Biochemist: How does a small protein grip a site where aromatic side chains and a strand's backbone lie among charged residues? It has to cover greasy surface while satisfying polar groups that would otherwise bond to water. Our target is the ribonuclease P protein component from a Chitinophagales bacterium.

The target sequence is: MSTNPSSHHFTFKKQDRLCRKKLIDELFQKGSSFFIYPFKVQYLKKKLELQAPAQLLISVPAKIFSRAVDRNRIKRLIREAYRLNKPLLYESLKSTNQNLLIAFIYTSKNIEPFELVKSKIILIIKTLTEINAVVRKNNQ

The starting minibinder, 63 residues long, is: DEDEFYEKILKSPEFKEYVKKNIKKFKELFYKITGEPFDIKKLTPEILKKIFKNGDFPFPLPN

Modelled complex:
Amino acid sequence: MSTNPSSHHFTFKKQDRLCRKKLIDELFQKGSSFFIYPFKVQYLKKKLELQAPAQLLISVPAKIFSRAVDRNRIKRLIREAYRLNKPLLYESLKSTNQNLLIAFIYTSKNIEPFELVKSKIILIIKTLTEINAVVRKNNQ
Amino acid sequence: DEDEFYEKILKSPEFKEYVKKNIKKFKELFYKITGEPFDIKKLTPEILKKIFKNGDFPFPLPN
Repeated sequence: MSTNPSSHHFTFKKQDRLCRKKLIDELFQKGSSFFIYPFKVQYLKKKLELQAPAQLLISVPAKIFSRAVDRNRIKRLIREAYRLNKPLLYESLKSTNQNLLIAFIYTSKNIEPFELVKSKIILIIKTLTEINAVVRKNNQ
Repeated sequence: DEDEFYEKILKSPEFKEYVKKNIKKFKELFYKITGEPFDIKKLTPEILKKIFKNGDFPFPLPN
């Protein structure tokens, strides 16, 4: 059966990735941040013509994890948790006609258990969704 | 350095206001972690890390 268009809600494709240097620079220069262990989360609301309502950069610092296999393992855990839970955030962004640039920066010295990573990613998504809902009162 | 990160949070003026807004959660988590009633003077980088690890509330960063 060739019917899988709704499966795109849970994917993590090129349009979901923050890759453009100018946008990354703007995110870190103009964005805001919060901390939810083990993540520093940088975010910036910006009106863009994007296919996906948000773009995500995942950073696992090499100075903390020198082995690529460990960094890739951590990134895989984060991507999995994000792709399964991003629909809540995407629905909110579409309803407010907003786009979001996001970076998740891993700050722990340990490879945390997946259950912790998943629960914290869910909390991050709810926090970003709440931030998006509140901005109507500000001229931002 | 991870300890330096938590020390900066402890010293930030934003942190005291954050604790006031989340005082019930801080009292609960502090007691679960230490077995003692909450005392802001007894917060260390290690205790704060455990509070953040076990908590469900974001800390706004000034940076």

Structural biologist: All structures and binding effects here are computed predictions, with no experimental measurements behind them. At the start, the binder's helices set Phe5, Tyr6 and Phe52 against target Phe35, and Lys49 and Lys53 against target Tyr37. Its closing loop runs along the target strand from Ser33 to Ile36.

Biochemist: What happens with Phe52 to Glu and Lys53 to Thr, in the binder's third helix?

Structural biologist: This mutant ranks far lower than the start. It gives up the ring against target Phe35 and the lysine's salt bridge to target Glu112. No reliable bound arrangement emerges, so I cannot describe new contacts or divide the blame.

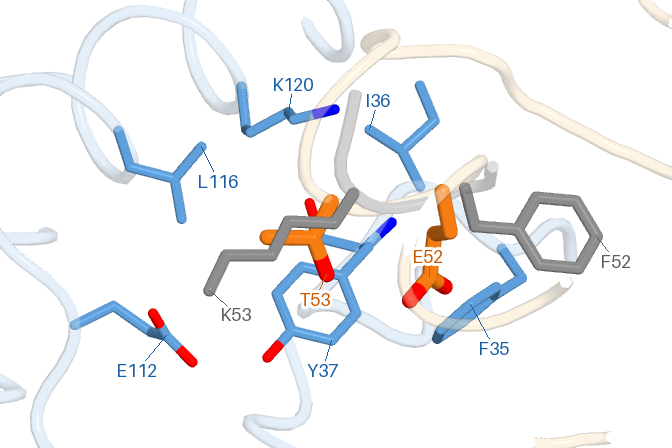
Phe52 to Glu and Lys53 to Thr are laid onto the earlier pose, with old side chains gray, new ones orange, and target residues, including Phe35, Tyr37 and Glu112, blue. Only one of the repeated predictions is pictured each time, with dashes for its possible hydrogen bonds; a bond that most other predictions lack is treated as absent in the text.

Biochemist: How about Glu28 to Lys with Lys53 to Arg?

Structural biologist: The pair is predicted to improve binding and becomes the running best. Arg53 keeps the contact with target Tyr37, the salt bridge to Glu112 and the backbone hydrogen bond to Lys120, and also reaches target Leu116. Its broad, charged tip may suit this mixed surface. Position 28, in the second helix, has no lasting target contact either way, though it could still contribute.

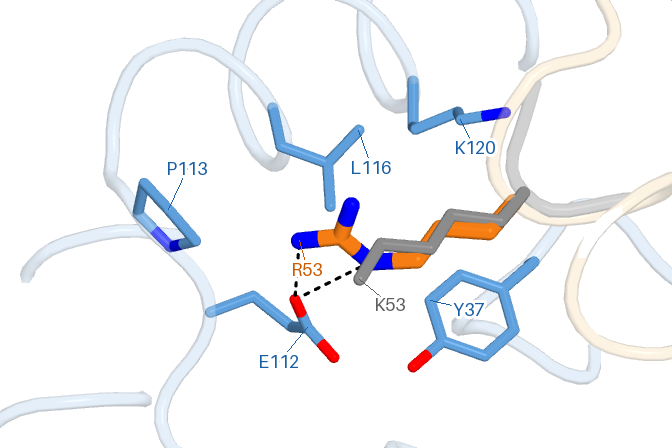
Lys53 to Arg is shown with target Tyr37, Glu112, Leu116 and Lys120.

Biochemist: And Phe52 to Met, Arg53 to His and Pro58 to His?

Structural biologist: They are predicted to diminish binding greatly, and the binder cannot be placed with confidence. Methionine lacks the ring that met target Phe35, histidine is short and mostly uncharged for pairing with target Glu112, and the loop loses the proline that rested on target Ili36's strand and Thr127. Any of these could matter.

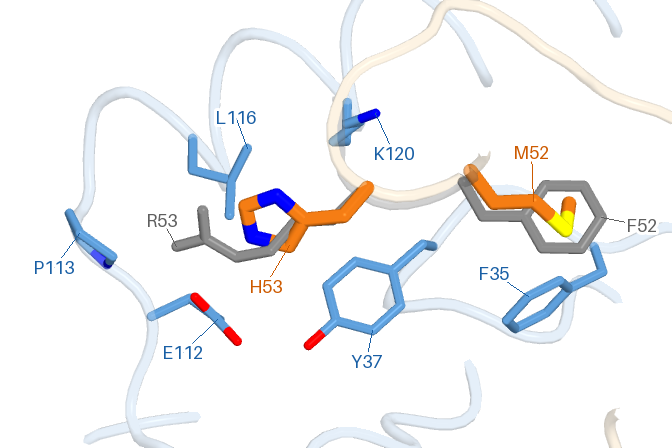
Arg53 to His and Phe52 to Met appear beside target Phe35, Tyr37 and Glu112.

Biochemist: What about Tyr6 to Phe, in the first helix, with Phe52 to Glu?

Structural biologist: That ranks far below the running best, again without a dependable pose. Both original rings lay against target Phe35. Both mutants carrying Glu52 fare badly, which suggests that a carboxylate is unwelcome on this aromatic patch, although neither isolates it.

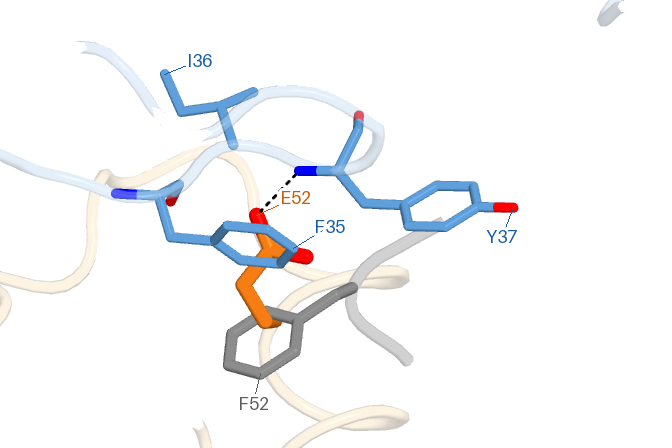
Phe52 to Glu is shown with target Phe35, Ile36 and Tyr37.

Biochemist: Suppose we take Lys49 to Leu and Arg53 to Lys?

Structural biologist: The mutant ranks lower. Leu49 leans on target Tyr37 as the lysine did, and Lys53 retains all the arginine's partners, even target Leu116. The binder's loop also gains contacts with target Phe34 and Gly31. The contacts therefore do not explain the drop, and reaching Leu116 is not unique to arginine.

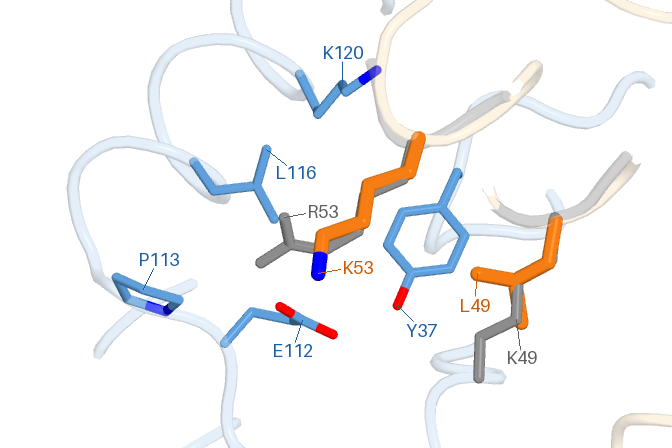
Arg53 to Lys and Lys49 to Leu appear with target Tyr37, Glu112 and Leu116.

Biochemist: What do Tyr6 to Phe, Arg53 to Gln and Pro58 to Lys do?

Structural biologist: Together they are predicted to impair binding severely. Gln53 lies against target Tyr37 and hydrogen-bonds to it, but loses Glu112, Leu116 and Lys120. Phe6 adds target Tyr37 to its Phe35 contact, and Lys58 keeps the proline's partners while forming a salt bridge to target Glu130. The losses at position 53 may outweigh those gains.

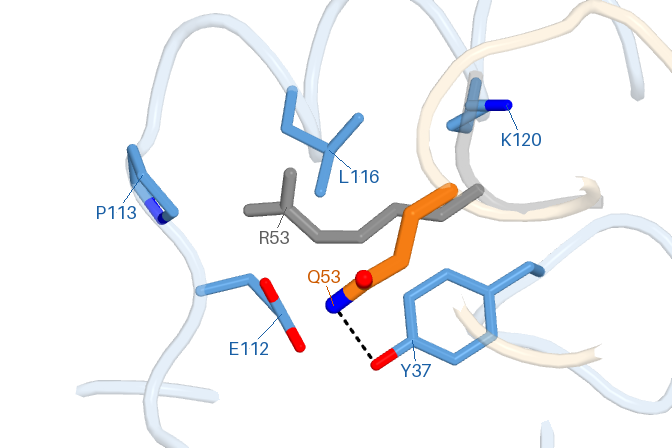
Arg53 to Gln is shown among target Tyr37, Glu112, Leu116 and Lys120.

Biochemist: And Phe5 to Met, Phe52 to Gln and Leu61 to Ile?

Structural biologist: This combination ranks much lower. Met5 still meets target Phe35 and adds Lys40, while Gln52 trades ring packing for hydrogen bonds to the target backbone at Phe35 and Tyr37. Ile61 loses the backbone bond to target Ser33, and binder Arg53 loses its salt bridge. The disturbance seems widespread, with no single mutation clearly responsible.

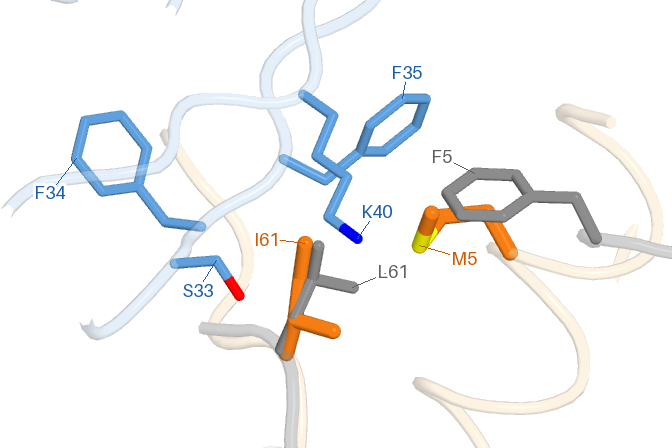
Leu61 to Ile and Phe5 to Met appear with target Ser33, Phe34, Phe35 and Lys40.

Biochemist: Within the closing loop, what about Asp56 to Phe, Pro58 to Tyr and Leu61 to Lys?

Structural biologist: They are predicted to diminish binding sharply. Phe56 settles against target Ser119 and Leu123, and Tyr58 adds target Phe34. But Leu61 covered target Ser33, Phe34, Phe35 and Lys40, whereas Lys61 only grazes Ser33. Binder Pro62 takes over part of that surface, apparently without compensating.

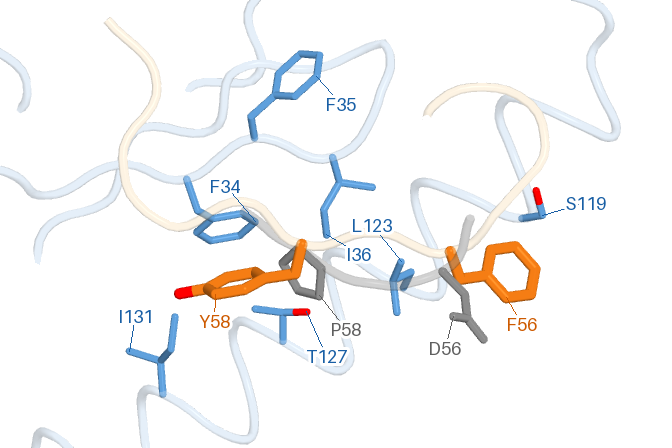
Pro58 to Tyr and Asp56 to Phe are shown with target Phe34, Ile36, Ser119 and Leu123.

Biochemist: How does Gly55 to Asp with Leu61 to Ile fare?

Structural biologist: It ranks far lower, for reasons the contacts do not reveal. Asp55 keeps the backbone bond to target Lys120, and Ile61 keeps all the leucine's interactions this time. Perhaps the loop needs glycine's backbone freedom, or isoleucine's branching fits poorly.

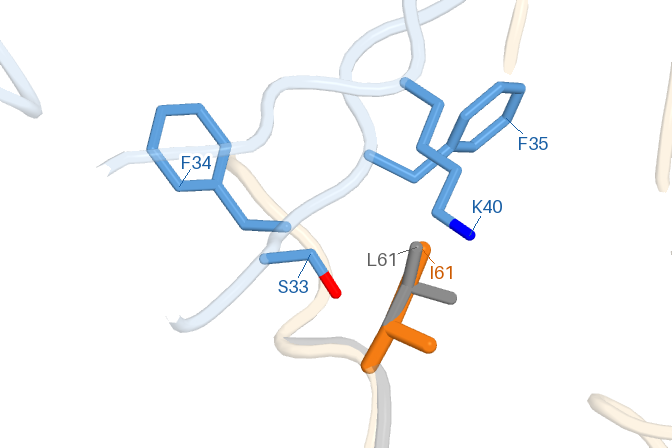
Leu61 to Ile is shown beside target Ser33, Phe34, Phe35 and Lys40.

Biochemist: What of Glu2 to Val, Lys49 to Leu and Asn54 to Gln?

Structural biologist: These are predicted to impair binding. The partners stay the same: position 2 meets target Lys109, position 49 meets target Tyr37, and position 54 brushes target Lys120. Leu49 has now appeared in two lower-ranked mutants, so lysine may be preferable there, but other mutations accompany it in both.

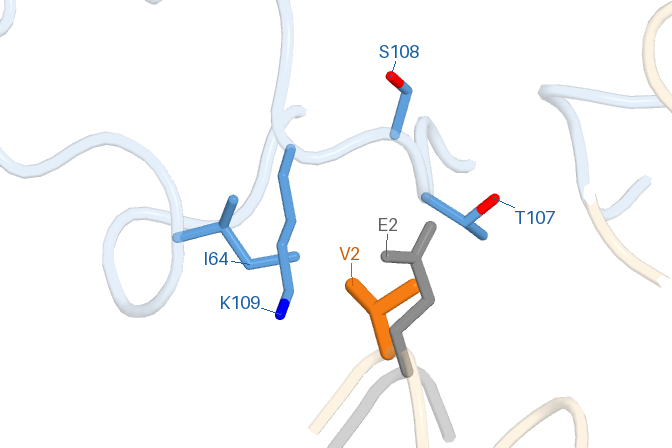
Glu2 to Val appears with target Thr107, Ser108 and Lys109.

Biochemist: And Lys8 to Ser with Tyr18 to Phe?

Structural biologist: This pair is predicted to boost binding, and both mutations join the running best. The positions lie in the first and second helices, with no persistent target contact before or after. An effect on the binder's own fold is possible, but the interface offers no explanation.

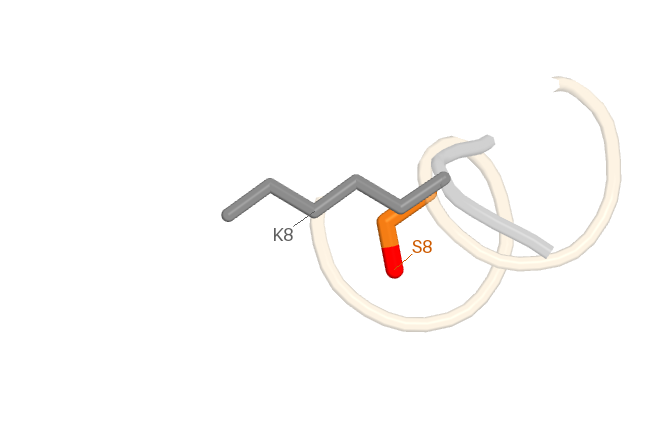
Lys8 to Ser is shown with no target residue near enough to draw.

Biochemist: What happens with Glu2 to Gln and Asn54 to Gln?

Structural biologist: The mutant ranks about level, so neither is kept. Gln2 stays against target Lys109 and adds a hydrogen bond to the backbone of target Thr107, while position 54 still only skims target Lys120. The new bond may merely replace one to water.

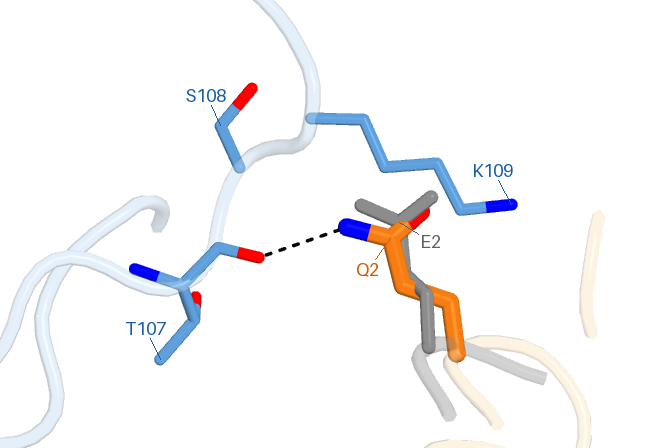
Glu2 to Gln is shown beside target Thr107, Ser108 and Lys109.

Biochemist: What does Phe57 to Leu do alone?

Structural biologist: It ranks higher and is carried forward. Either side chain makes only glancing contact with target Phe35 and Leu123, but the neighbouring binder Pro58 switches from target Thr127 to Leu123. I infer that the smaller residue lets the loop settle differently.

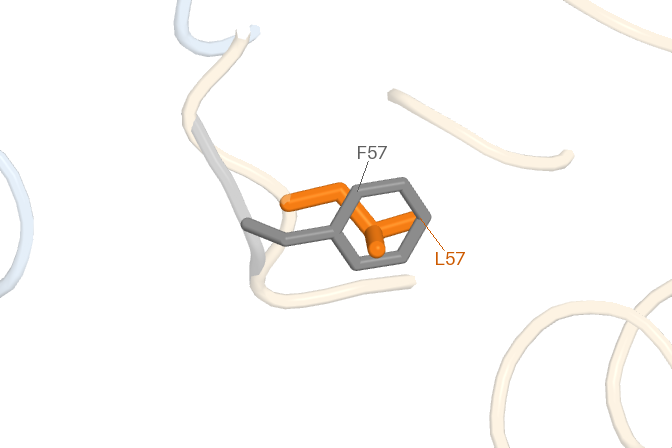
Phe57 to Leu appears without any target residue close enough to draw.

Biochemist: And Pro58 to Val, next door?

Structural biologist: Predicted binding is essentially unchanged, and the running best keeps proline. Valine preserves the contacts with target Ile36 and Leu123 and adds Phe34, so either compact nonpolar residue seems to fit.

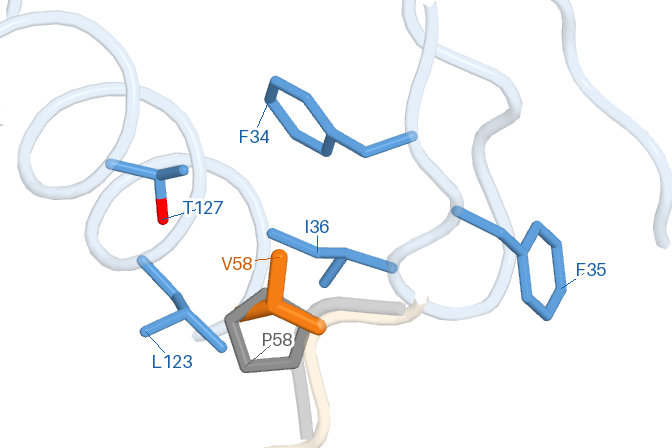
Pro58 to Val is shown with target Phe34, Ile36 and Leu123.

Biochemist: What if Lys20 to Glu accompanies Pro58 to Val?

Structural biologist: That ranks about the same as the running best and is not adopted. Val58 again adds target Phe34, while the charge reversal in the second helix involves no stable target contact.

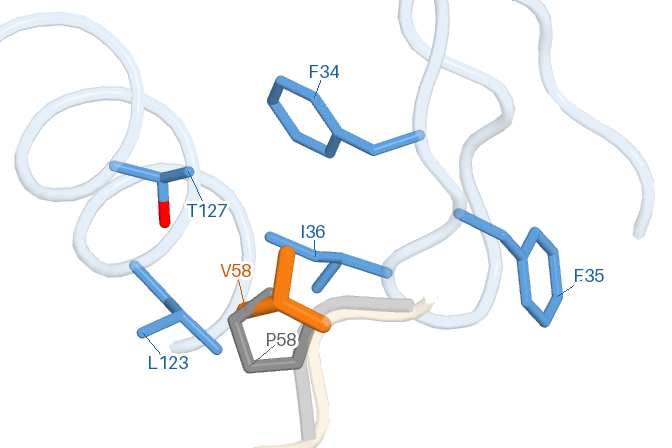
Pro58 to Val appears in this mutant beside target Phe34, Ile36 and Leu123.

Biochemist: How about Ser12 to Met, Asp56 to Ala and Pro58 to Val?

Structural biologist: The trio is predicted to improve binding, and all three enter the running best. Val58 adds target Phe34 as before, Ala56 makes less contact with target Leu123 than aspartate did, and loop position 12 has no steady partner on the target. Since valine alone was neutral, the gain probably involves one or both of the others. Removing a charge beside the greasy Leu123 is one possibility.

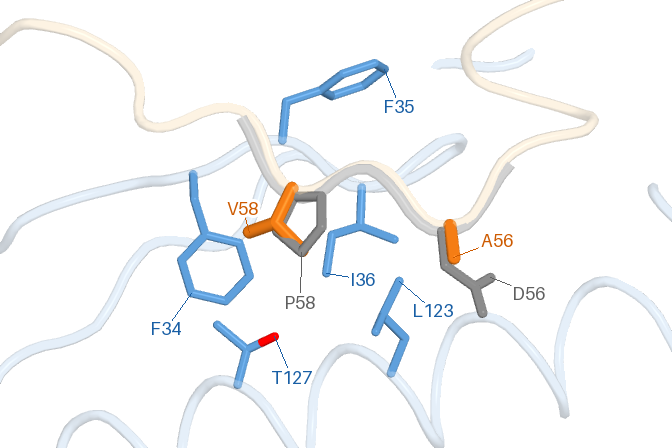
Pro58 to Val and Asp56 to Ala are shown with target Phe34, Ile36 and Leu123.

Biochemist: And Ala56 to Thr?

Structural biologist: The ranking hardly moves, so alanine stays. Both residues just brush target Leu123, and threonine's extra bulk and hydroxyl find no new target partner.

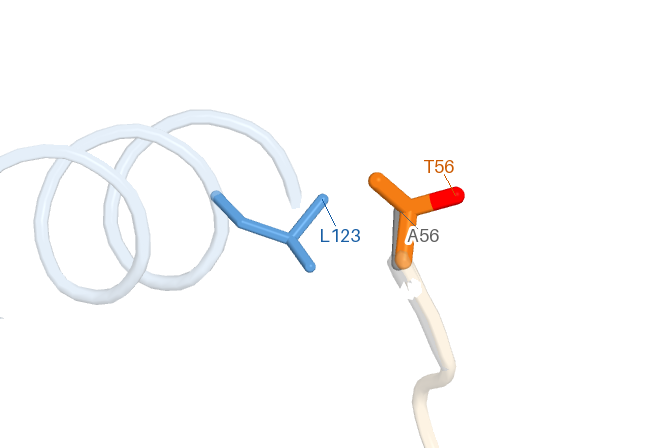
Ala56 to Thr is shown beside target Leu123.

Biochemist: What about Asp1 to Asn with Leu61 to Asn?

Structural biologist: They are predicted to impair binding greatly. Asn61 keeps the backbone bond to target Ser33 but loses all the leucine's packing. The binder shifts, parting its Tyr6 from target Phe35 and its Lys49 from target Tyr37. Position 1 merely swaps a faint contact with target Lys109 for one with Phe35, so losing the nonpolar side chain at 61 is the likelier cause.

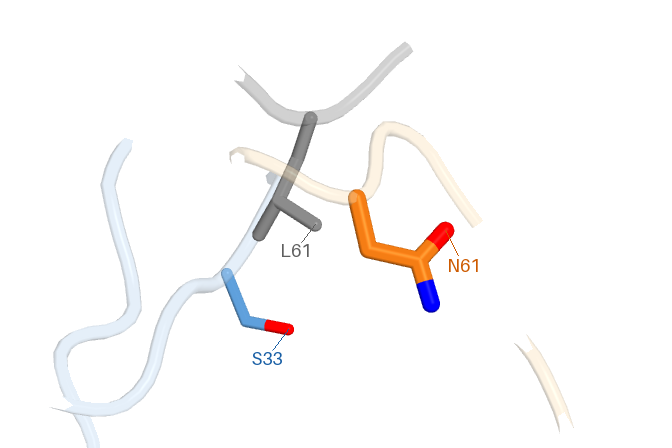
Leu61 to Asn is shown near target Ser33, with the old binder laid onto the new pose.

Biochemist: Which design is best overall?

Structural biologist: The one carrying Lys8 to Ser, Ser12 to Met, Tyr18 to Phe, Glu28 to Lys, Lys53 to Arg, Asp56 to Ala, Phe57 to Leu and Pro58 to Val. It ranks far higher than the start, with a confidently predicted interface.

Its sequence is: DEDEFYESILKMPEFKEFVKKNIKKFKKLFYKITGEPFDIKKLTPEILKKIFRNGALVFPLPN

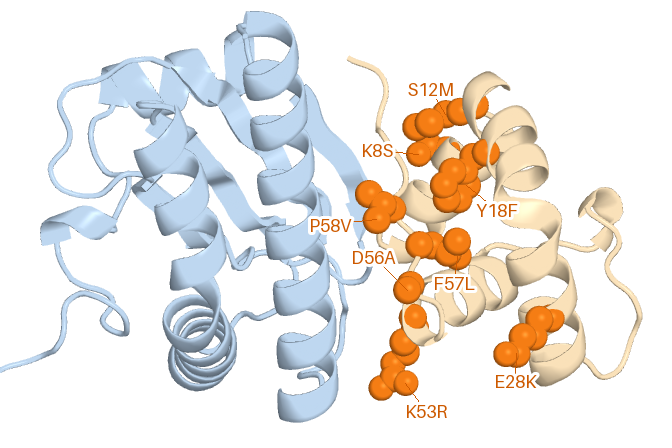
The whole final complex shows the target in pale blue and the binder in pale orange, with side chains that differ from the start as orange spheres.

Biochemist: So what does this target want from a binder?

Structural biologist: The predictions favor aromatic rings at binder positions 5, 6 and 52 around target Phe35, with Lys49 against target Tyr37. They favor a long positive side chain at 53, probably arginine, spanning target Tyr37, Leu116 and Glu112. Backbone hydrogen bonds tie binder positions 52, 53 and 55 to target Lys120, and 59 and 61 to target Phe35 and Ser33. The loop does best with glycine at 55, a small uncharged residue at 56, leucine at 57, valine or proline at 58, and leucine at 61.

The things to avoid, inferred from combined mutations, are losing the ring at 52, losing the charge at 53, and replacing Leu61 with a polar residue or perhaps even isoleucine. Extra contacts elsewhere do not rescue predicted binding in mutants that give up those anchors.